Designing a minibinder for a DinB family protein

A lone histidine sits in a loop of the target, a DinB family protein from Aureispira, at a site otherwise built from helices. Facing it is a 73-residue minibinder. All structures and outcomes here come from computation, and none is measured.

The target sequence: MKEAITLLRNIRANYVRELNQLTLDELNYIPPTHNNNIIWNIGHSLVVQQLLCYKFSNLDTYLTDPILAKYARGTAPTANVPKIEVDLIRKMLIKSVDLLEKDMAAQRFQVYKEYTVGFGAHLTSITEAITFNNVHESLHYGYLMALKKLL

The starting binder: SEFDKLSLLEKAVVAFLYGYLEASPDPNPKAFEKFLRVLQSGDDEALVKLLMENFGFSKEEAEELVKFLKENS

Predicted starting complex, target first:
């Protein structure tokens, strides 16, 4: 399990690097051929990790309901994301991994609501959720790298 | 499936390339299958070359992705 958290931390460091390198306008840019942007892919990755690890473990997430809804599966950007929200996401990208590691050490994940995700995978435990989340966040990082080439 | 046999890091790289192709204006699915074979071979130089030639990465981008694989294996 340490390997999965280390990989997640490395993916999140890459996300933070993108937030630091790109301007607010670049993060919000939606190419004509697409329906989302770089900031949505990053926010979506953060939100889904919270749902997979905490909501499906019958725990409160560390994100507010408006943020969870804004970046949920099936959503798209409806307005430019302001700098204050990008700053919140930047902070939470790192803090959420620290909290996951702390909460695992504290044995907070006692139950898991069985859930079927993409690729037909069935998640029955926090360890399966973390493993799938690494795959999911890697996919969105690839997606945003292609968006970045369209800037 | 062959995806299920991959290590966690290999799954992450495969997923990254899948997302990259999905967002790309001119996707090439044959390049993805070739990537899986080269990835499993362990030939880093072939992997860099394939990323450049078939996925449109710069040499620097391809080397960074391969370096990421090595540092997390």
């Amino acid at each position: 399990m340490k390997e999965a958290i280390t990989l997640l931390r490395n993916i999140r460091a890459n996300y933070v690097r993108e937030l630091n390198q790109l301007t607010l306008d670049e993060l919000n840019y939606i190419p004509p051929t697409h329906n989302n942007n770089i900031i949505w892919n990053i926010g979506h990755s953060l939100v889904v990790q919270q749902l997979l690890c905490y909501k499906f473990s019958n725990l409160d997430t560390y994100l507010t309901d408006p943020i969870l809804a804004k970046y949920a599966r099936g959503t798209a950007p409806t307005a430019n994301v302001p700098k204050i929200e990008v700053d919140l996401i930047r902070k939470m990208l790192i803090k959420s991994v620290d909290l996951l590691e702390k909460d695992m050490a504290a044995q907070r994940f006692q139950v898991y609501k069985e859930y079927t995700v993409g690729f037909g995978a069935h998640l029955t435990s926090i360890t399966e959720a973390i493993t799938f989340n690494n795959v999911h966040e890697s996919l969105h990082y690839g997606y945003l790298m292609a968006l970045k080439k369209l800037l | 499936s062959e995806f299920d046999k991959l290590s966690l890091l290999e799954k992450a790289v495969v997923a990254f390339l899948y997302g990259y192709l999905e967002a790309s204006p001119d996707p090439n699915p044959k390049a993805f299958e070739k990537f899986l074979r080269v990835l499993q071979s362990g030939d880093d130089e072939a992997l860099v070359k394939l990323l450049m030639e078939n996925f449109g990465f710069s040499k620097e981008e391809a080397e960074e992705l391969v370096k990421f694989l090595k540092e997390n294996s």

Each mutant is built from and compared with the best design so far, called the reference. Mutations are always in the binder.

Could Y20F/N72E cost the binder some of its grip? Y20, in helix 1, lies against target G142, M145, A146 and K149, while N72, in helix 4, hydrogen-bonds to target N10. No, the predicted grip stays about as before, and the reference stands. F20 keeps the same neighbors, suggesting that the hydroxyl is dispensable, and E72 has no lasting contact.

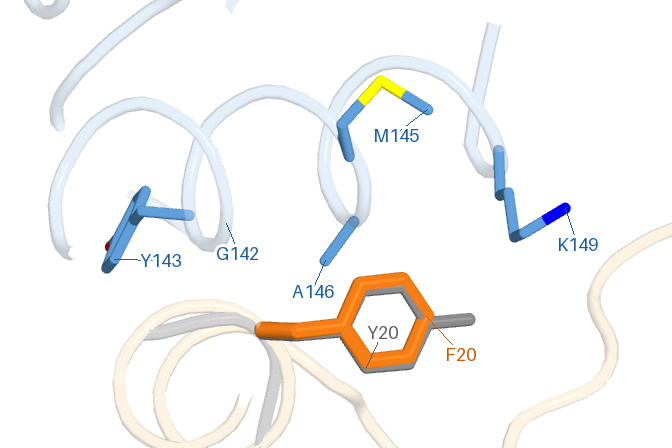
Y20F beside target G142, M145, A146 and K149, with the old side chain in gray, the new one in orange and target residues in blue. In every panel, a dashed line is a polar contact in that particular model; a bond that most other predictions lack is treated as absent in the text.

How does A12V/L69K rate as a change to binding? A12, in helix 1, grazes target L7 and S138, and L69, in helix 4, has no steady target partner. Beneficial, the prediction says, and this becomes the reference. V12 settles against target L7, N134 and S138, while binder E61 gains target M145 and binder F68 gains target I11. K69 stays uninvolved, so valine filling spare room is the likelier cause.

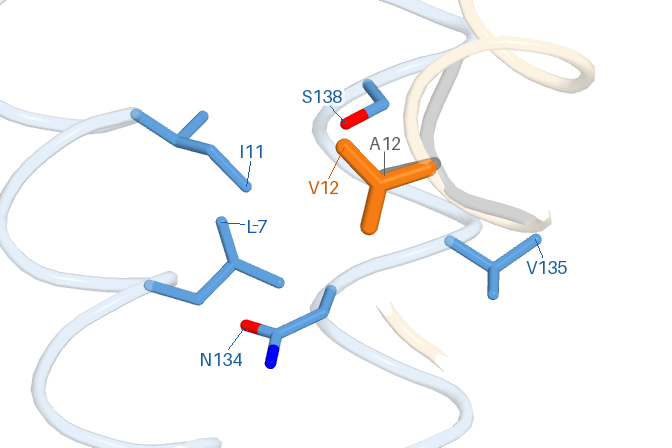
A12V among target L7, I11, N134, V135 and S138.

Does binding go down after L8D/E22M? Both are in helix 1, where L8 rests on target A4 and L7, and E22 on target Y143. No, predicted binding goes up, and both mutations carry forward. D8 only brushes target L7 and T131, but M22 reaches target L139 as well as Y143. Methionine plausibly suits that hydrophobic patch better than a charged glutamate, though neither mutation is tested alone.

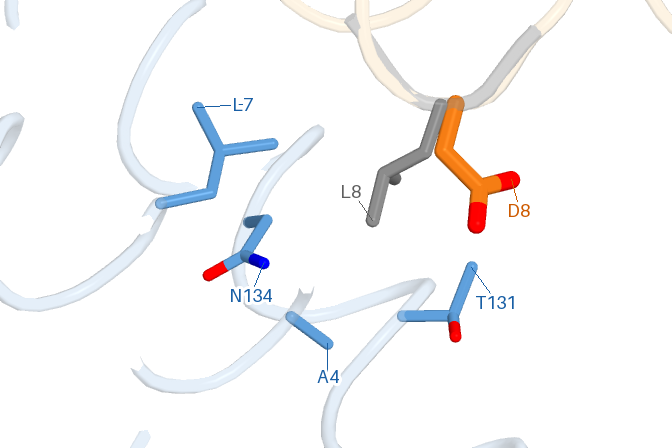
L8D near target A4, L7, T131 and N134.

Does the G19Q/N72K mutant bind more tightly than the reference? G19, in helix 1, skims target L139, G142 and Y143, and N72 touches target L7 and hydrogen-bonds to N10. No, it is predicted to bind far less tightly. Q19 presses on target L139 and Y143, but binder A15 loses target V135, and binder Y18 and M22 lose target L139. K72 lets go too. Since N72E gives up the same hydrogen bond with no apparent penalty, crowding at position 19 is the stronger suspect.

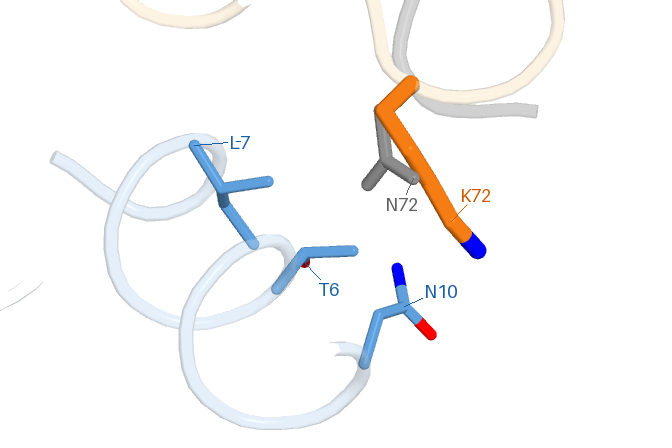
N72K beside target T6, L7 and N10.

Could F16K/F68V loosen the binder's hold? F16, in helix 1, covers target S138, Y141, G142 and M145, and F68, in helix 4, covers target L7, N10 and I11. Yes, the modelled hold loosens greatly. K16 retains only target S138, V68 hardly reaches target L7, and new contacts elsewhere do not compensate. Both rings probably supply important buried surface, but their shares cannot be separated here.

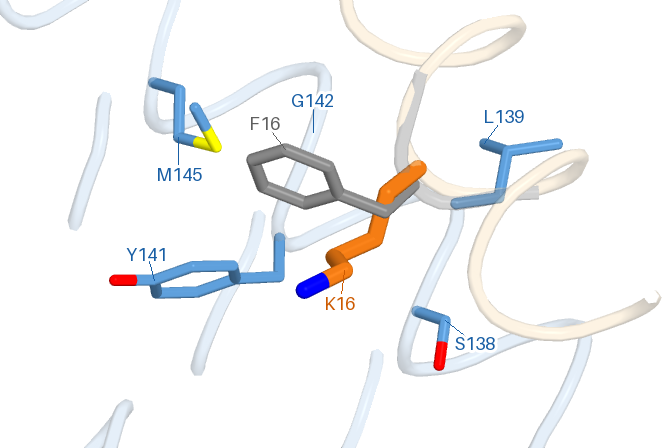
F16K facing target S138, Y141, G142 and M145.

What is the verdict on F16V/E61K? It replaces the same helix 1 ring, along with E61 in helix 4, which touches target M145 and forms a salt bridge with K149. Very harmful to predicted binding. V16 keeps only target S138. K61 finds a salt bridge with target E18, but also sits near the positive charge of target K148. Valine seems too short to stand in for the ring, and repulsion may add to the cost.

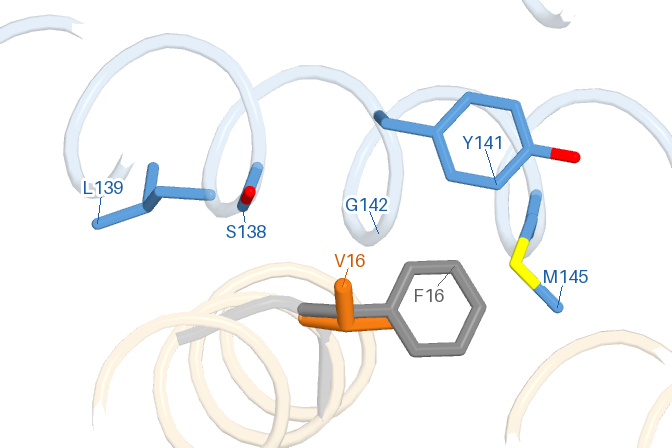
F16V facing target S138, Y141, G142 and M145.

Does binding fall with A15L/E61V? A15, in helix 1, nestles against target V135 and L139, while E61 meets target M145 and K149. Yes, predicted binding falls steeply. The binder's placement is too uncertain for any contacts to be read. Leucine may be too large for alanine's space, and valine cannot form a salt bridge, but either explanation is conjecture.

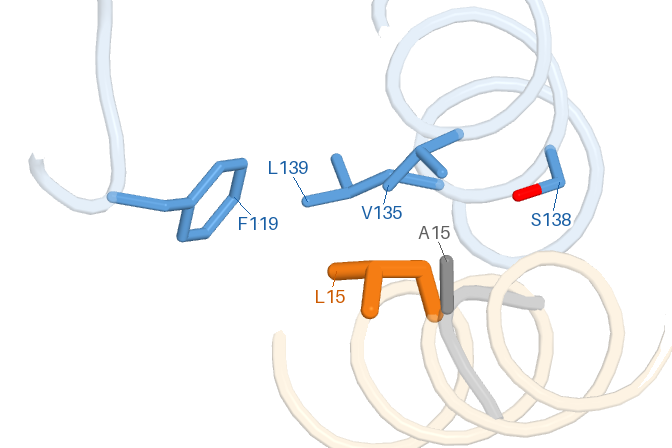
A15L among target F119, V135, S138 and L139.

Is F16M/E64Y a tighter binder than the reference? F16 lies on target S138, Y141, G142 and M145, and E64, in helix 4, just reaches target R17. No, it is computed to be weaker. M16 keeps the ring's partners except target G142, and Y64 hydrogen-bonds to target N14 and leans on R17. Methionine may be a partial substitute for the flat ring, though the tyrosine could carry its own cost.

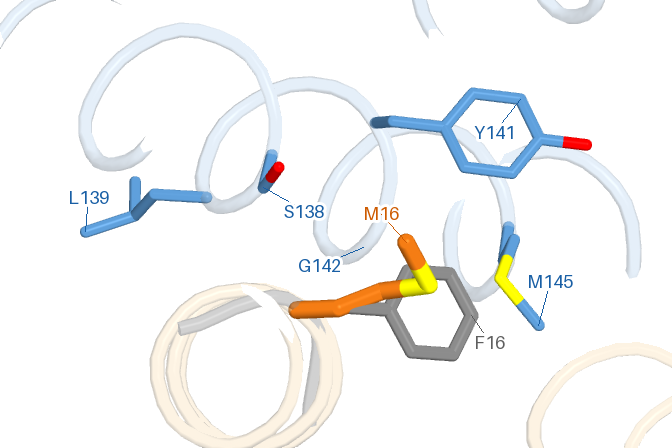
F16M facing target S138, Y141, G142 and M145.

Could F3Y/L9M weaken the grip? F3, in the opening loop, grazes target V135, and L9, in helix 1, grazes target L7. Yes, the predicted grip weakens. Y3 remains marginal, while M9 moves onto target L7 and binder V12 loses its contact there. The methionine may be displacing a useful neighbor, although the tyrosine cannot be cleared.

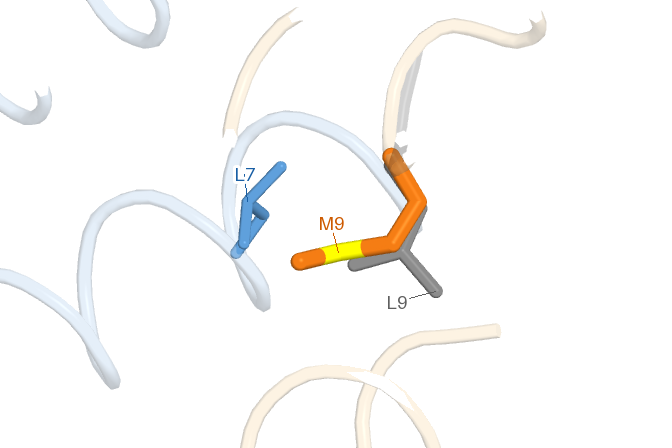
L9M next to target L7.

How should S58E/F68K be rated? S58, in a loop, lightly touches target K149, and F68 sits on target L7, N10 and I11. Strongly harmful, by prediction. Neither new side chain holds a target contact, the binder shifts position, and its E61 loses the salt bridge to target K149. As with F68V, removing the ring probably deprives helix 4 of a hydrophobic anchor, though S58E may contribute.

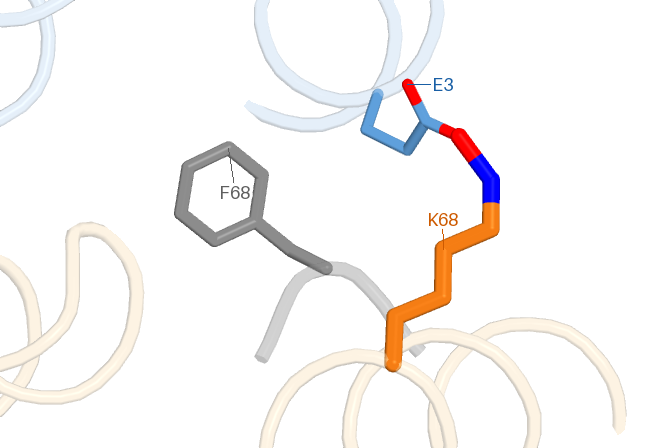
F68K near target E3, with the old binder overlaid on the new pose.

Does binding drop after M22Q/A23Q? In helix 1, M22 contacts target L139 and Y143, while A23 touches target Y143 and makes a backbone hydrogen bond to H34, the target's loop histidine. Yes, modelled binding drops. Q22 keeps only target Y143, and Q23 loses its partners altogether. This corner appears to prefer a hydrophobic side chain followed by a small one.

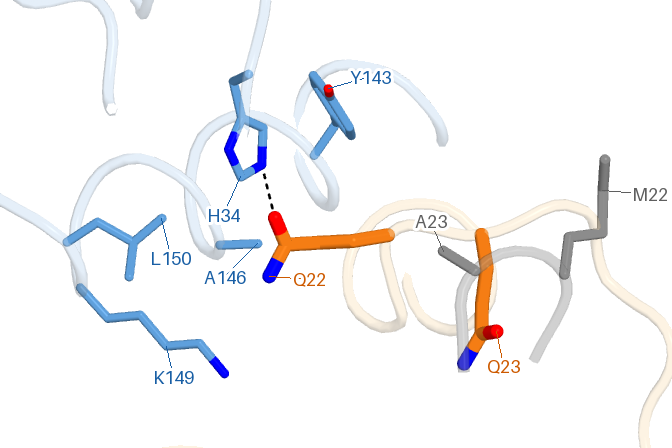
M22Q/A23Q near target H34, Y143 and A146, with the old binder overlaid on the new pose.

Does L36V/M52I bind more tightly than the reference? L36, in helix 2, and M52, in helix 3, have no steady contact with the target. Yes, it is predicted to bind more tightly, and it becomes the reference. Neither V36 nor I52 engages the target, so contacts do not explain the gain. A change in the binder's own packing is one possibility.

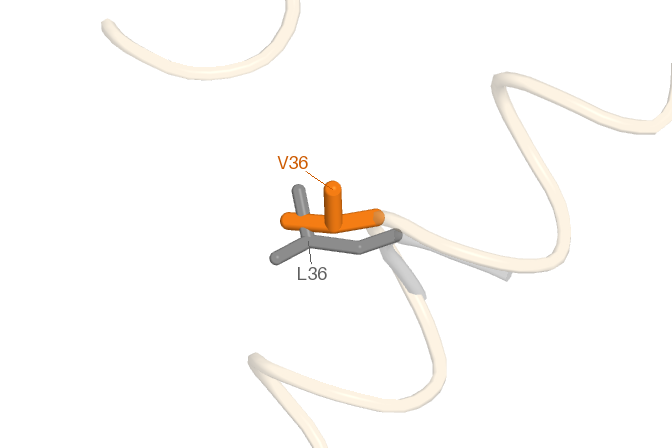
L36V, with no target residue close enough to draw.

Could F57Y/E64Q cost the binder some grip? F57, in a loop, brushes target K149, and in the current reference E64 forms a salt bridge with target R17. Yes, the computed grip loosens sharply. Y57 stays marginal, Q64 only skims target R17 and Y141, and binder F3 slips off target V135. Losing the negative charge is a plausible cause, which would also fit E64Y, but it is not isolated.

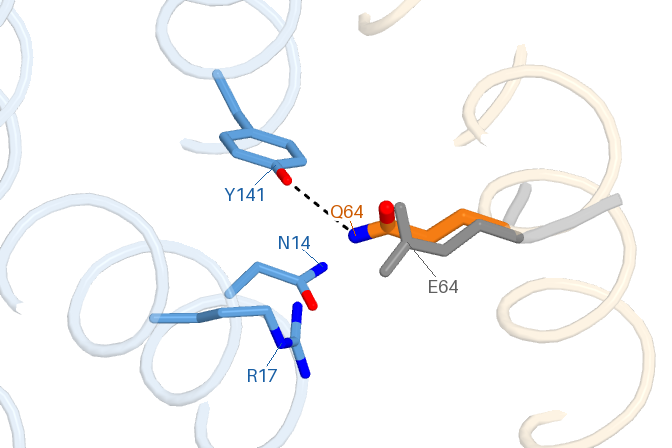
E64Q near target N14, R17 and Y141.

How does L9V rate on its own? L9, in helix 1, makes only glancing contact with target L7. Beneficial to predicted binding, and it carries forward. V9 has no lasting target contact, so the gain belongs to this mutation without any new interaction to explain it. Taken with L9M, it suggests that a shorter side chain leaves its neighbors room to fit.

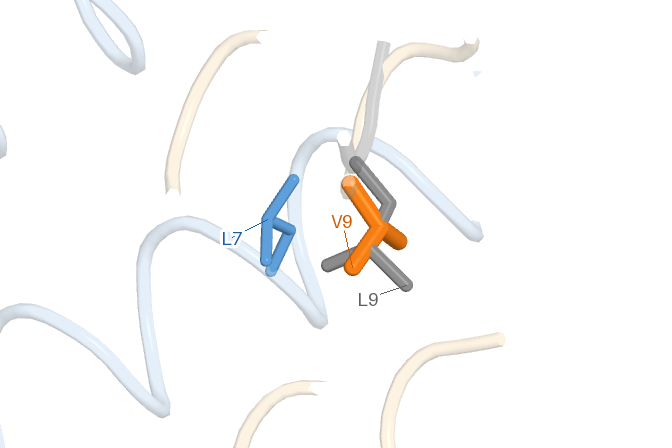
L9V next to target L7.

Does binding go down with D26N/V48K? Neither D26, in a loop, nor V48, in helix 3, holds on to the target. No, predicted binding stays about level, and the reference is kept. The replacements also stay out of the interface, which probably explains the indifference.

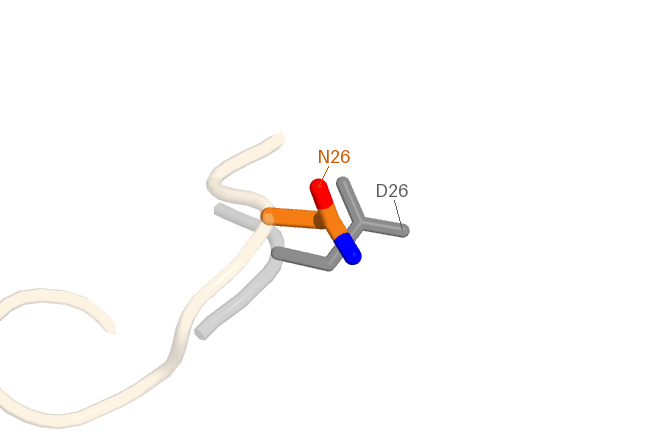
D26N, with no target residue near enough to show.

Does F3E/N72F hold the target more tightly than the reference does? F3 now rests on target V135, and N72 touches target L7 and hydrogen-bonds to N10. No, the expected hold is looser. E3 disengages, and F72 spreads over target T6, L7 and N10 while binder F68 loses target I11. The lost hydrophobic contact at position 3, a disturbance of F68, or both could be responsible.

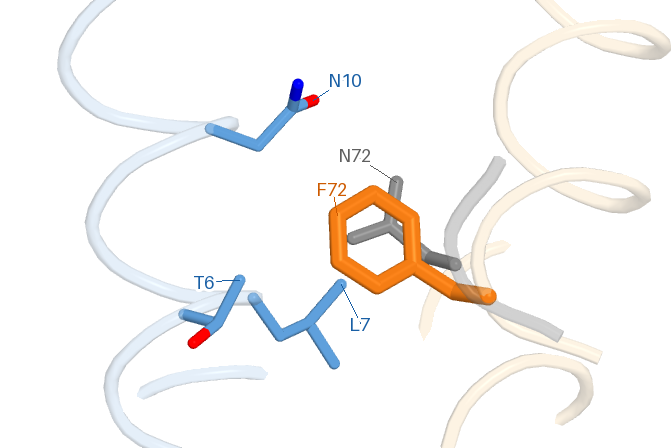
N72F beside target T6, L7 and N10.

The best design overall carries L8D/L9V/A12V/E22M/L36V/M52I/L69K. Its interface is modelled with confidence, and it is predicted to bind far better than the starting binder.

Its sequence: SEFDKLSDVEKVVVAFLYGYLMASPDPNPKAFEKFVRVLQSGDDEALVKLLIENFGFSKEEAEELVKFKKENS

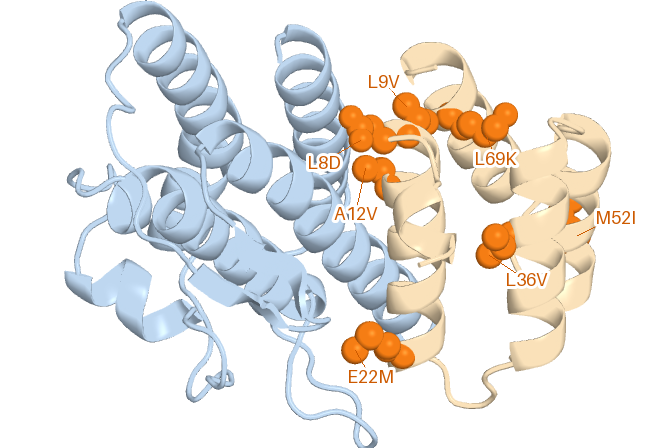
The final complex, with the target in pale blue, the binder in pale orange and side chains that differ from the start as orange spheres.

The predictions favor a binder that lays a closely fitted, mostly hydrophobic helix 1 along this target. That means valine at 12 against target L7 and N134, phenylalanine at 16 over target Y141, G142 and M145, an aromatic ring at 20 by target A146 and K149, and methionine at 22 on target L139 and Y143. Positions 15, 19 and 23 appear best kept small, with the backbone at 23 free to reach target H34. On helix 4, they favor phenylalanine at 68 against target L7 and I11, and glutamates at 61 and 64 to pair with target K149 and R17, respectively.

Most of this evidence comes from paired mutations, so individual assignments are tentative. Changes outside the direct contacts, such as valine at 9 and the L36V/M52I pair, can also help predicted binding. What the predictions disfavor is replacing the rings at 16 and 68, enlarging the small residues of helix 1, or giving up the acidic side chains at 61 and 64, even when the replacement makes new contacts of its own.